# Reading a Minibinder's Interface with a Nif11 Domain

The starting design is an 84-residue minibinder that lays two helices against its target, a bacterial Nif11 domain-containing protein.

Target sequence: MPQDSVEKFLGRLITDDDFRDQFKKNLARVCFEHGFDLTHAEQDIIQRLDPNHFVYLSNQIDKGIKRSRNSINNILKN

Starting design: MRERSRRKRRALRELLRELERQMRSLEPVLYRMFFDVISKHSSHSPYDSEFFGVIKRIFPLLIKIIFKRLFREIRLVRRIIRRL

A model of the two together, with the target as the first chain:
Amino acid sequence: MPQDSVEKFLGRLITDDDFRDQFKKNLARVCFEHGFDLTHAEQDIIQRLDPNHFVYLSNQIDKGIKRSRNSINNILKN
Amino acid sequence: MRERSRRKRRALRELLRELERQMRSLEPVLYRMFFDVISKHSSHSPYDSEFFGVIKRIFPLLIKIIFKRLFREIRLVRRIIRRL
């Protein structure tokens, strides 16, 4: 399904630094090499995404989860 | 024993509220990304149904994927509260 391909693509953007560096250079080639079946409209929108927003959000969420796990451990230990 | 469990539940509920606050504080960054994509669209038609159809599909996916781990953490905290 096209939505499955979009979801997989976006998931890869968040987790793979090399993928993030490459997709802006030649999205069509990246889609072909990795087997992402994206429509032209989907590719157009994806090409406009700023990967730095993904990095910022990921880093903020990582910090929040780390604080949460530390808090859980401390709360349950007492 | 009962007092210790009550204290733990209170602390975990406060943690849950902190995680929900974090999610709310990060949502504007997603909305900014969304507006940036729309503002760069070169179509002069507000009724470009293909473009906005894709946006309507992609935006919920972006929310889902970006906040996936945070949603999972919230569910974990809720499960721990239920066990106490």

Binder helix 1 runs from the target's C-terminal end, past its Leu57, to its Arg48. Helix 2 returns by way of the target's Ile45 and N-terminal helix and finishes beside its Ile72. The contacts are largely hydrophobic, with salt bridges to the target's Glu7, Glu42, Asp62 and Arg69.

Nothing here is measured: every structure and outcome is computed. Each trial edits the working design, the best one so far.

## The helix ends and the face of helix 1

Trial 1. The binder's Arg4 grazes the target's Asn78, while its Lys8 lies against Ile75 and Leu76 and hydrogen-bonds to the nearby target backbone. With serine in place of Arg4 and arginine in place of Lys8, is binding increased, decreased or unchanged?

Result: Predicted to be unchanged, so neither edit is kept. Ser4 makes no lasting contact, but Arg8 does much the same job as lysine, and the binder's Arg7 picks up the backbone of Asn78.

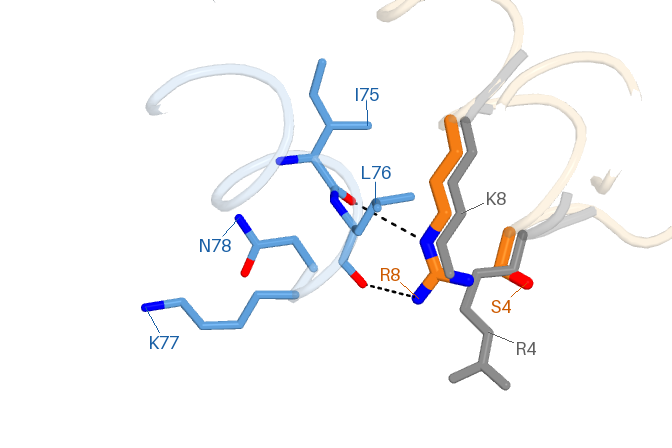
Arginine in place of Lys8 and serine in place of Arg4, with old side chains gray, new ones orange and the target's Ile75 to Asn78 blue. Throughout, dashed lines are the polar contacts of just the one model drawn; the discussion ignores those that don't recur across predictions.

Trial 2. The binder's Leu76 only brushes the target's Arg69 and Ile72. What is methionine in its place likely to do to binding?

Result: Likely nothing, and leucine stays. Methionine settles against the target's Arg69, a contact apparently too peripheral to matter.

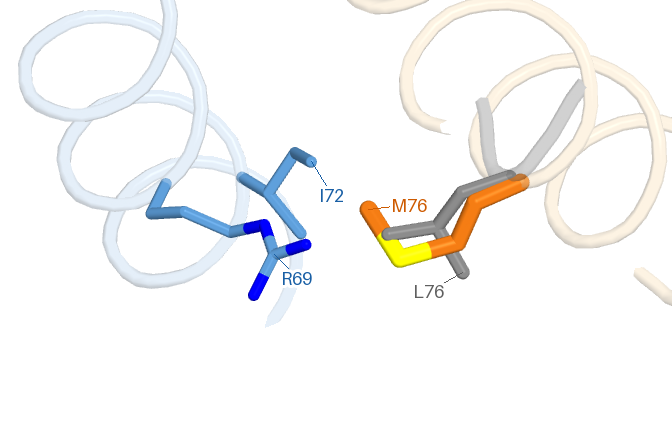
Methionine in place of Leu76, beside the target's Arg69 and Ile72.

Trial 3. The binder's Gln22 hydrogen-bonds to the backbone of the target's Gln60. Does leucine in place of Gln22 make a stronger binder than the working design?

Result: No, the two are predicted to be equivalent, and glutamine stays. Leucine gives up the bond and merely skims the target's Gln60 and Gly64, which suggests that the bond contributes little.

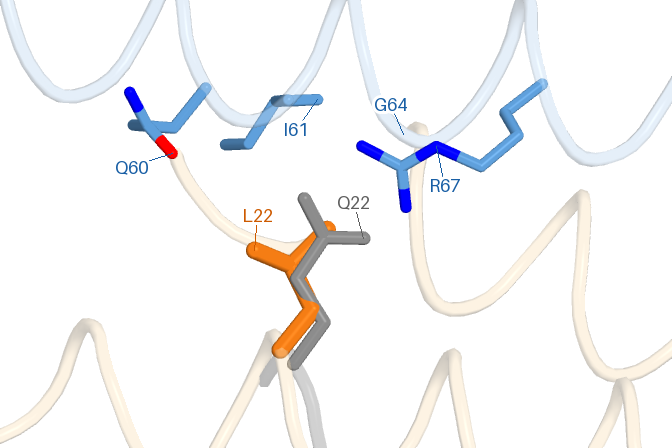
Leucine in place of Gln22, near the target's Gln60 and Gly64.

Trial 4. The binder's Leu30 rests on the target's Leu57, and its Lys40 makes a backbone hydrogen bond to the target's Arg48. Do isoleucine in place of Leu30 and glutamate in place of Lys40 raise binding, lower it or leave it alone?

Result: Modelled binding is about the same, and both edits are dropped. The new residues touch the old partners only lightly, and helix 2 loses contacts with the target's Val6 and Glu7. The contacts do not explain why this costs so little.

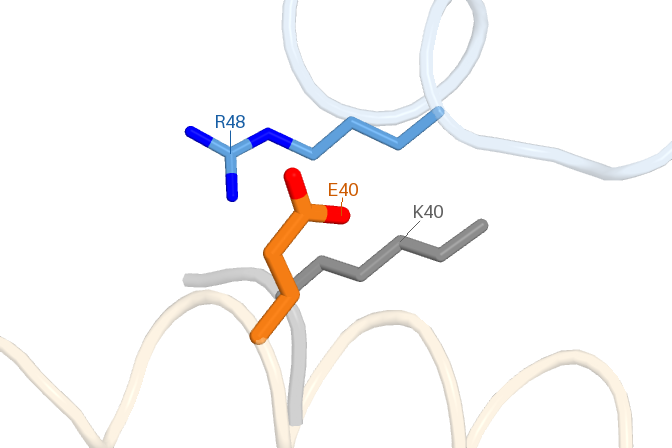
Glutamate in place of Lys40, beside the target's Arg48.

Trial 5. The binder's Ile80 sits against the target's Ile72 and Leu76, and Gln22 has its bond to Gln60. What should we expect from methionine in place of Gln22 with leucine in place of Ile80?

Result: Likely no effect on binding, so the working design stands. Met22 meets the target's Gly64 and Leu80 keeps Ile72, which the binder's Val77 lets go. Small gains and losses may cancel.

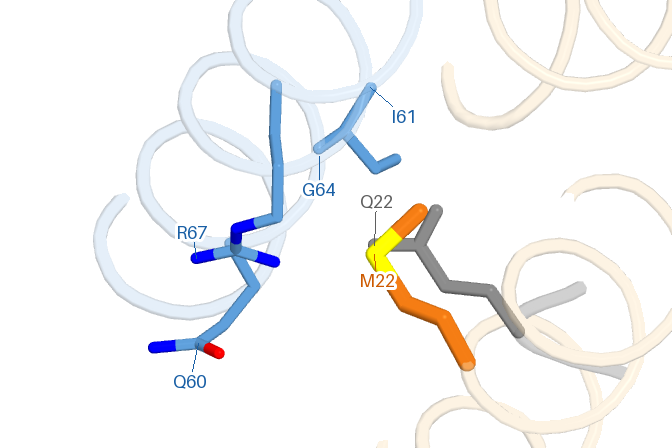
Methionine in place of Gln22, near the target's Gln60 and Gly64.

Trial 6. The binder's Lys8 touches the target's Ile75 and Leu76 and bonds to the backbone of Leu76 and Asn78. Is the variant with valine in place of Lys8 a stronger binder?

Result: No, it is computed to be equivalent and is set aside. Valine retains only Ile75, but the binder's Arg4 now bonds to the target's Leu76 backbone, perhaps compensating.

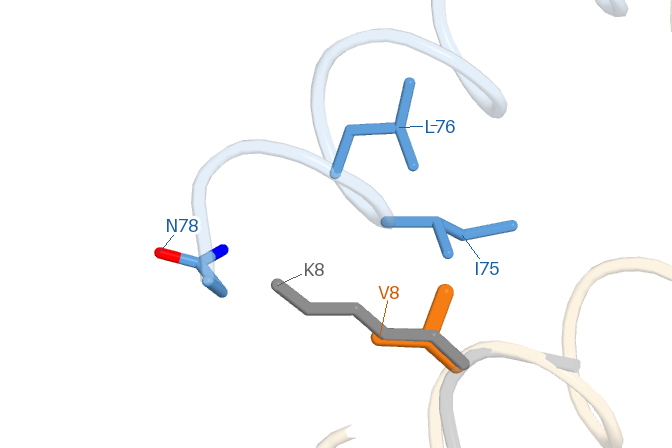
Valine in place of Lys8, with the target's Ile75, Leu76 and Asn78.

## The middle of helix 2

Trial 7. The binder's Lys64 forms a salt bridge with the target's Glu7. With asparagine in place of Lys64, does binding rise, fall or hold?

Result: It is predicted to hold, and lysine stays. The shorter, neutral asparagine finds no stable partner, so this bridge seems dispensable, as exposed ion pairs competing with water often are.

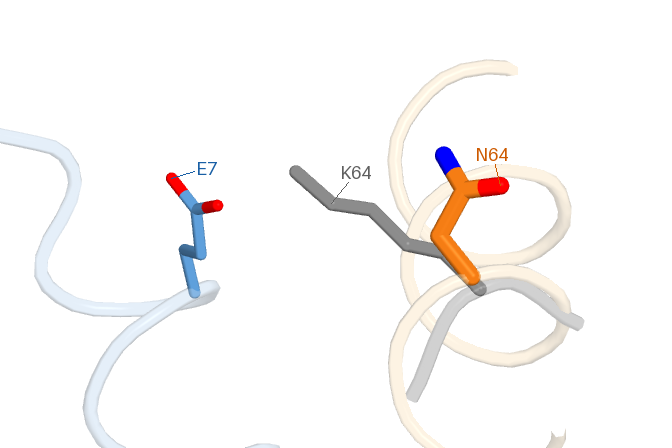
Asparagine in place of Lys64, near the target's Glu7.

Trial 8. The binder's Ile58 leans on the target's Val6, and its Ile80 on the target's Ile72 and Leu76. What are alanine in place of Ile58 and arginine in place of Ile80 likely to do?

Result: They are expected to diminish binding and are discarded. Ala58 leaves Val6 and scarcely reaches the target's Leu10, while Arg80 keeps only Leu76. Lost hydrophobic contact at either site could be responsible.

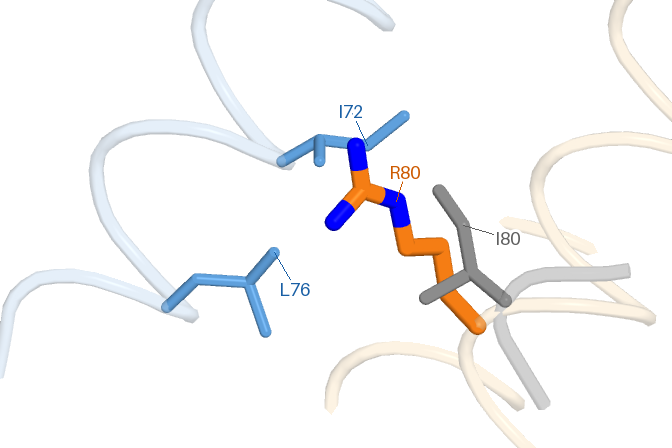
Arginine in place of Ile80, beside the target's Ile72 and Leu76.

Trial 9. The binder's Ile65 lies against Glu7, Leu10, Gly11 and Ile14 of the target's N-terminal helix. Does valine in place of Ile65 give a stronger binder?

Result: Yes, it is predicted to be stronger, and Val65 joins the working design. Valine sits on Leu10 and Gly11. The binder's Arg32 and Asp36 now engage the target's His53 and its Lys64 lies against Glu7, although its Lys40 loses the bond to Arg48. A smaller branched side chain may let the binder seat more closely over the target's glycine.

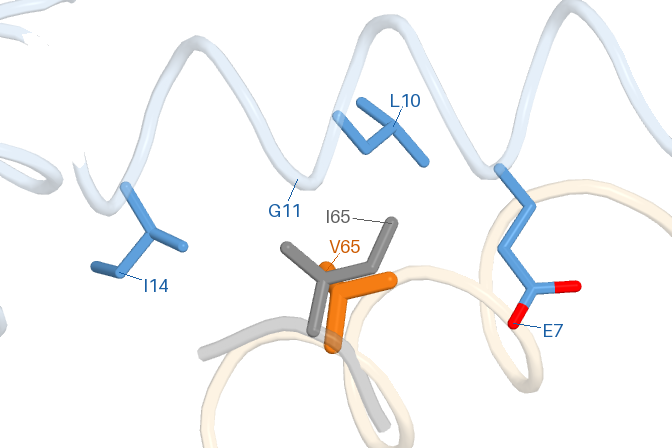
Valine in place of Ile65, with the target's Glu7, Leu10, Gly11 and Ile14.

Trial 10. The binder's Leu70 contacts the target's Ile61. Is binding increased, decreased or unchanged with valine in place of Leu70?

Result: Unchanged in the prediction, so leucine stays. Valine still reaches Ile61 and the binder's Phe67 joins it, possibly offsetting contacts lost by the binder's Asp36 and Arg69.

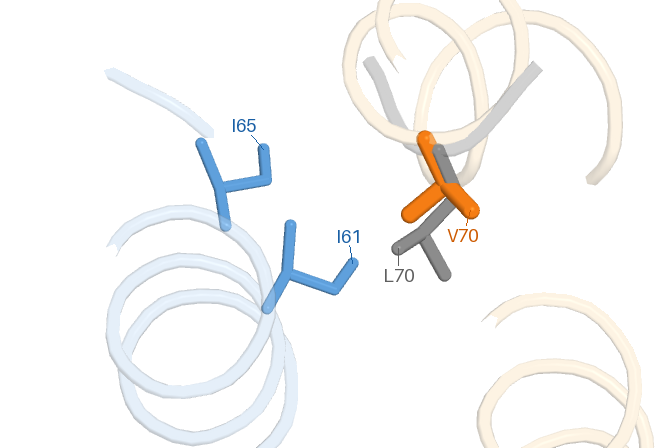
Valine in place of Leu70, near the target's Ile61 and Ile65.

Trial 11. The binder's Ile58 now touches the target's Val6 and Ile45. Its Arg69 lies across the target's Ile61 and Ile65 and pairs with Asp62. What is the likely effect of alanine in place of Ile58 with lysine in place of Arg69?

Result: Predicted binding falls, and neither edit is kept. Lys69 preserves the salt bridge and the Ile65 contact, whereas Ala58 has no steady hold on the target. Alanine here has now featured in two setbacks, which points to the missing isoleucine, though neither trial isolates it.

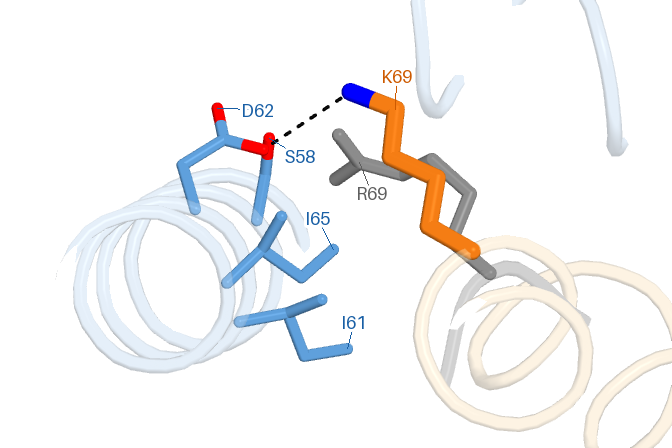
Lysine in place of Arg69, with the target's Ile61, Asp62 and Ile65.

Trial 12. The binder's Arg4 now bonds to the backbone of the target's Asn78, and its Ile66 nestles against the target's Ile14 and Leu57. Is the design stronger with alanine in place of Arg4 and aspartate in place of Ile66?

Result: No, it is modelled as weaker and is dropped. Ala4 loses contact, and Asp66 sits against the target's Ile14 and Phe54. Burying a charge among nonpolar residues is the likelier cost, since losing Arg4 is tolerated in trial 1.

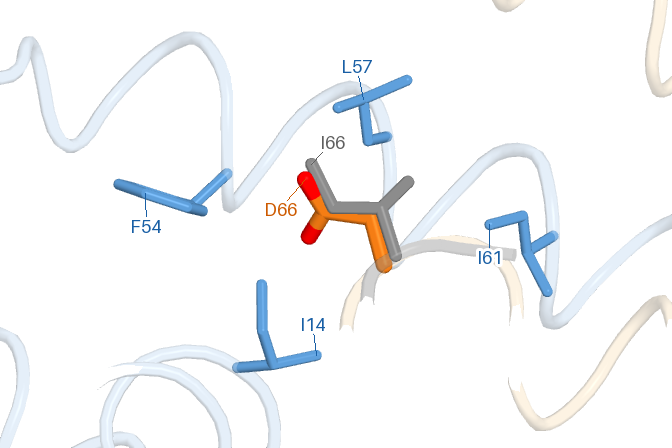
Aspartate in place of Ile66, among the target's Ile14, Phe54, Leu57 and Ile61.

Trial 13. The binder's Lys64 both rests against the target's Glu7 and pairs with its charge. Does arginine in place of Lys64 increase binding, decrease it or leave it unchanged?

Result: Computed binding is unchanged, and lysine stays. Arginine keeps the salt bridge, at a position that appears fairly indifferent to its side chain.

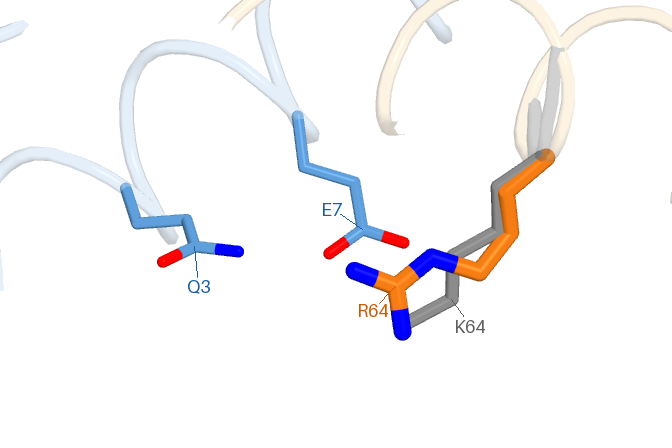
Arginine in place of Lys64, near the target's Gln3 and Glu7.

## Around the target's Ser68 and Ile45

Trial 14. The binder's Leu15 covers the target's Ser68, Ser71 and Ile72. Its Glu73 touches the target's Ile65, hydrogen-bonds to Ser68 and forms a salt bridge with the target's Arg69. What might tryptophan in place of Leu15 and aspartate in place of Glu73 do to binding?

Result: They are predicted to diminish it greatly and are discarded. Trp15 bonds to Ser68 and still touches Ile72, but Asp73 keeps only the salt bridge. Helix 1 loses contacts with the target's His53, Gln60 and Ile61, and the binder's Arg72 comes near the like charge of the target's Arg69. The bulky ring may displace the helix while the shorter acid covers less surface, and the two effects cannot be separated.

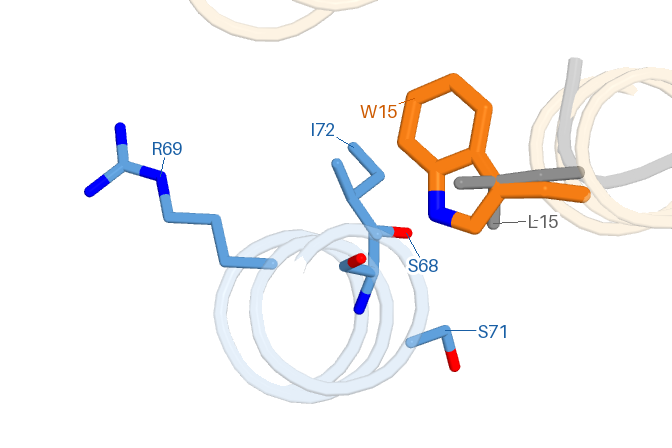
Tryptophan in place of Leu15, with the target's Ser68, Arg69, Ser71 and Ile72.

Trial 15. The binder's Leu19 hardly reaches the target's Gly64 and Ser68, while its Val54 meets the target's Ala41, Glu42 and Ile45. Do phenylalanine in place of Leu19 and leucine in place of Val54 make a stronger binder?

Result: Yes, stronger by prediction, and both enter the working design. Phe19 lies against Ser68, and Leu54 holds Ala41 and Ile45. The gain comes despite some lost contacts, including the bond from the binder's Glu73 to Ser68, and despite its Asp36 approaching the target's Asp50. Larger nonpolar side chains may fill space better, but neither edit can claim the credit alone.

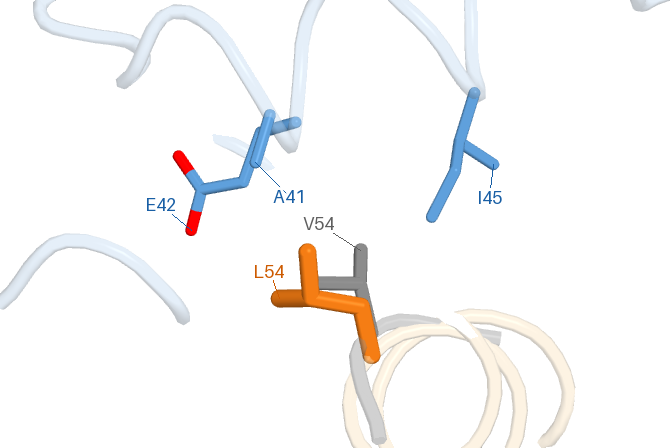
Leucine in place of Val54, beside the target's Ala41, Glu42 and Ile45.

Trial 16. The binder's Ala11 touches the target's Ile75, and its Gln22 still bonds to the target's Gln60. With glutamate in place of Ala11 and leucine in place of Gln22, does binding go up, go down or stay level?

Result: It is predicted to stay level, and neither edit is kept. Glu11 maintains the Ile75 contact, and Leu22 again forfeits a hydrogen bond that seems to matter little.

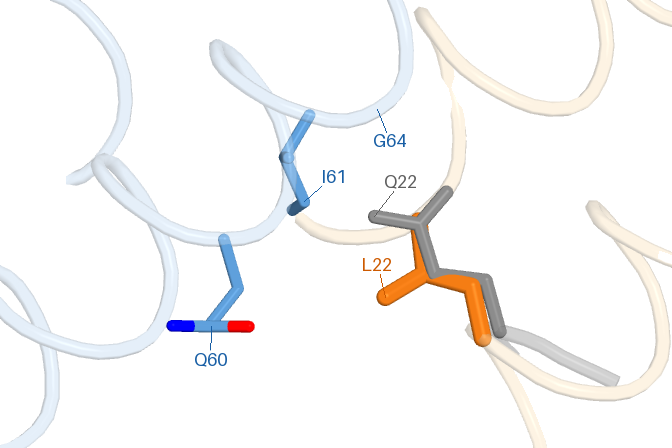
Leucine in place of Gln22, near the target's Gln60, Ile61 and Gly64.

Trial 17. The binder's Leu54 rests on the target's Ala41 and Ile45. What is glutamine in place of Leu54 likely to do?

Result: Likely nothing to binding, so leucine stays. Glutamine touches the same residues, suggesting that this site does not require a strictly hydrophobic side chain.

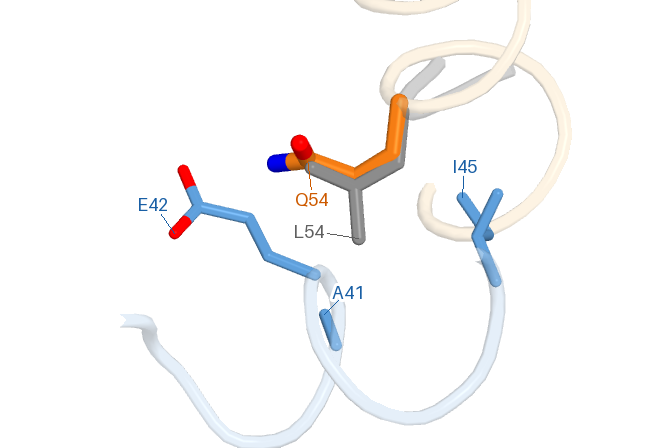
Glutamine in place of Leu54, beside the target's Ala41, Glu42 and Ile45.

## The whole interface

The best design overall carries phenylalanine in place of Leu19, leucine in place of Val54 and valine in place of Ile65. It is predicted to bind better than the start, and its interface is modelled with confidence.

Final design: MRERSRRKRRALRELLREFERQMRSLEPVLYRMFFDVISKHSSHSPYDSEFFGLIKRIFPLLIKVIFKRLFREIRLVRRIIRRL

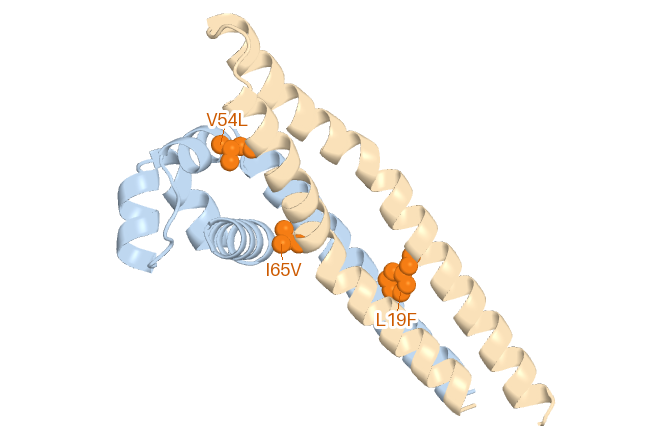
The final complex, with the target pale blue, the binder pale orange and the side chains that differ from the start as orange spheres.

What does this target want from a binder? The predictions favor a hydrophobic face with carefully sized side chains. On binder helix 2, that means isoleucine at 58 against the target's Val6 and Ile45, compact valine at 65 over its Leu10 and Gly11, and a nonpolar residue at 66 against its Ile14 and Leu57. Along the target helix bearing Ser68, they favor leucine at binder position 15, glutamate at 73, and phenylalanine at 19, whose gain comes paired with leucine at 54.

Binder positions 4, 8, 22 and 64 appear permissive, and 54 accepts glutamine as readily as leucine. The changes to avoid, each inferred from paired edits, are cutting position 58 back to alanine, placing an acid at 66, and combining a bulky ring at 15 with a shortened acid at 73.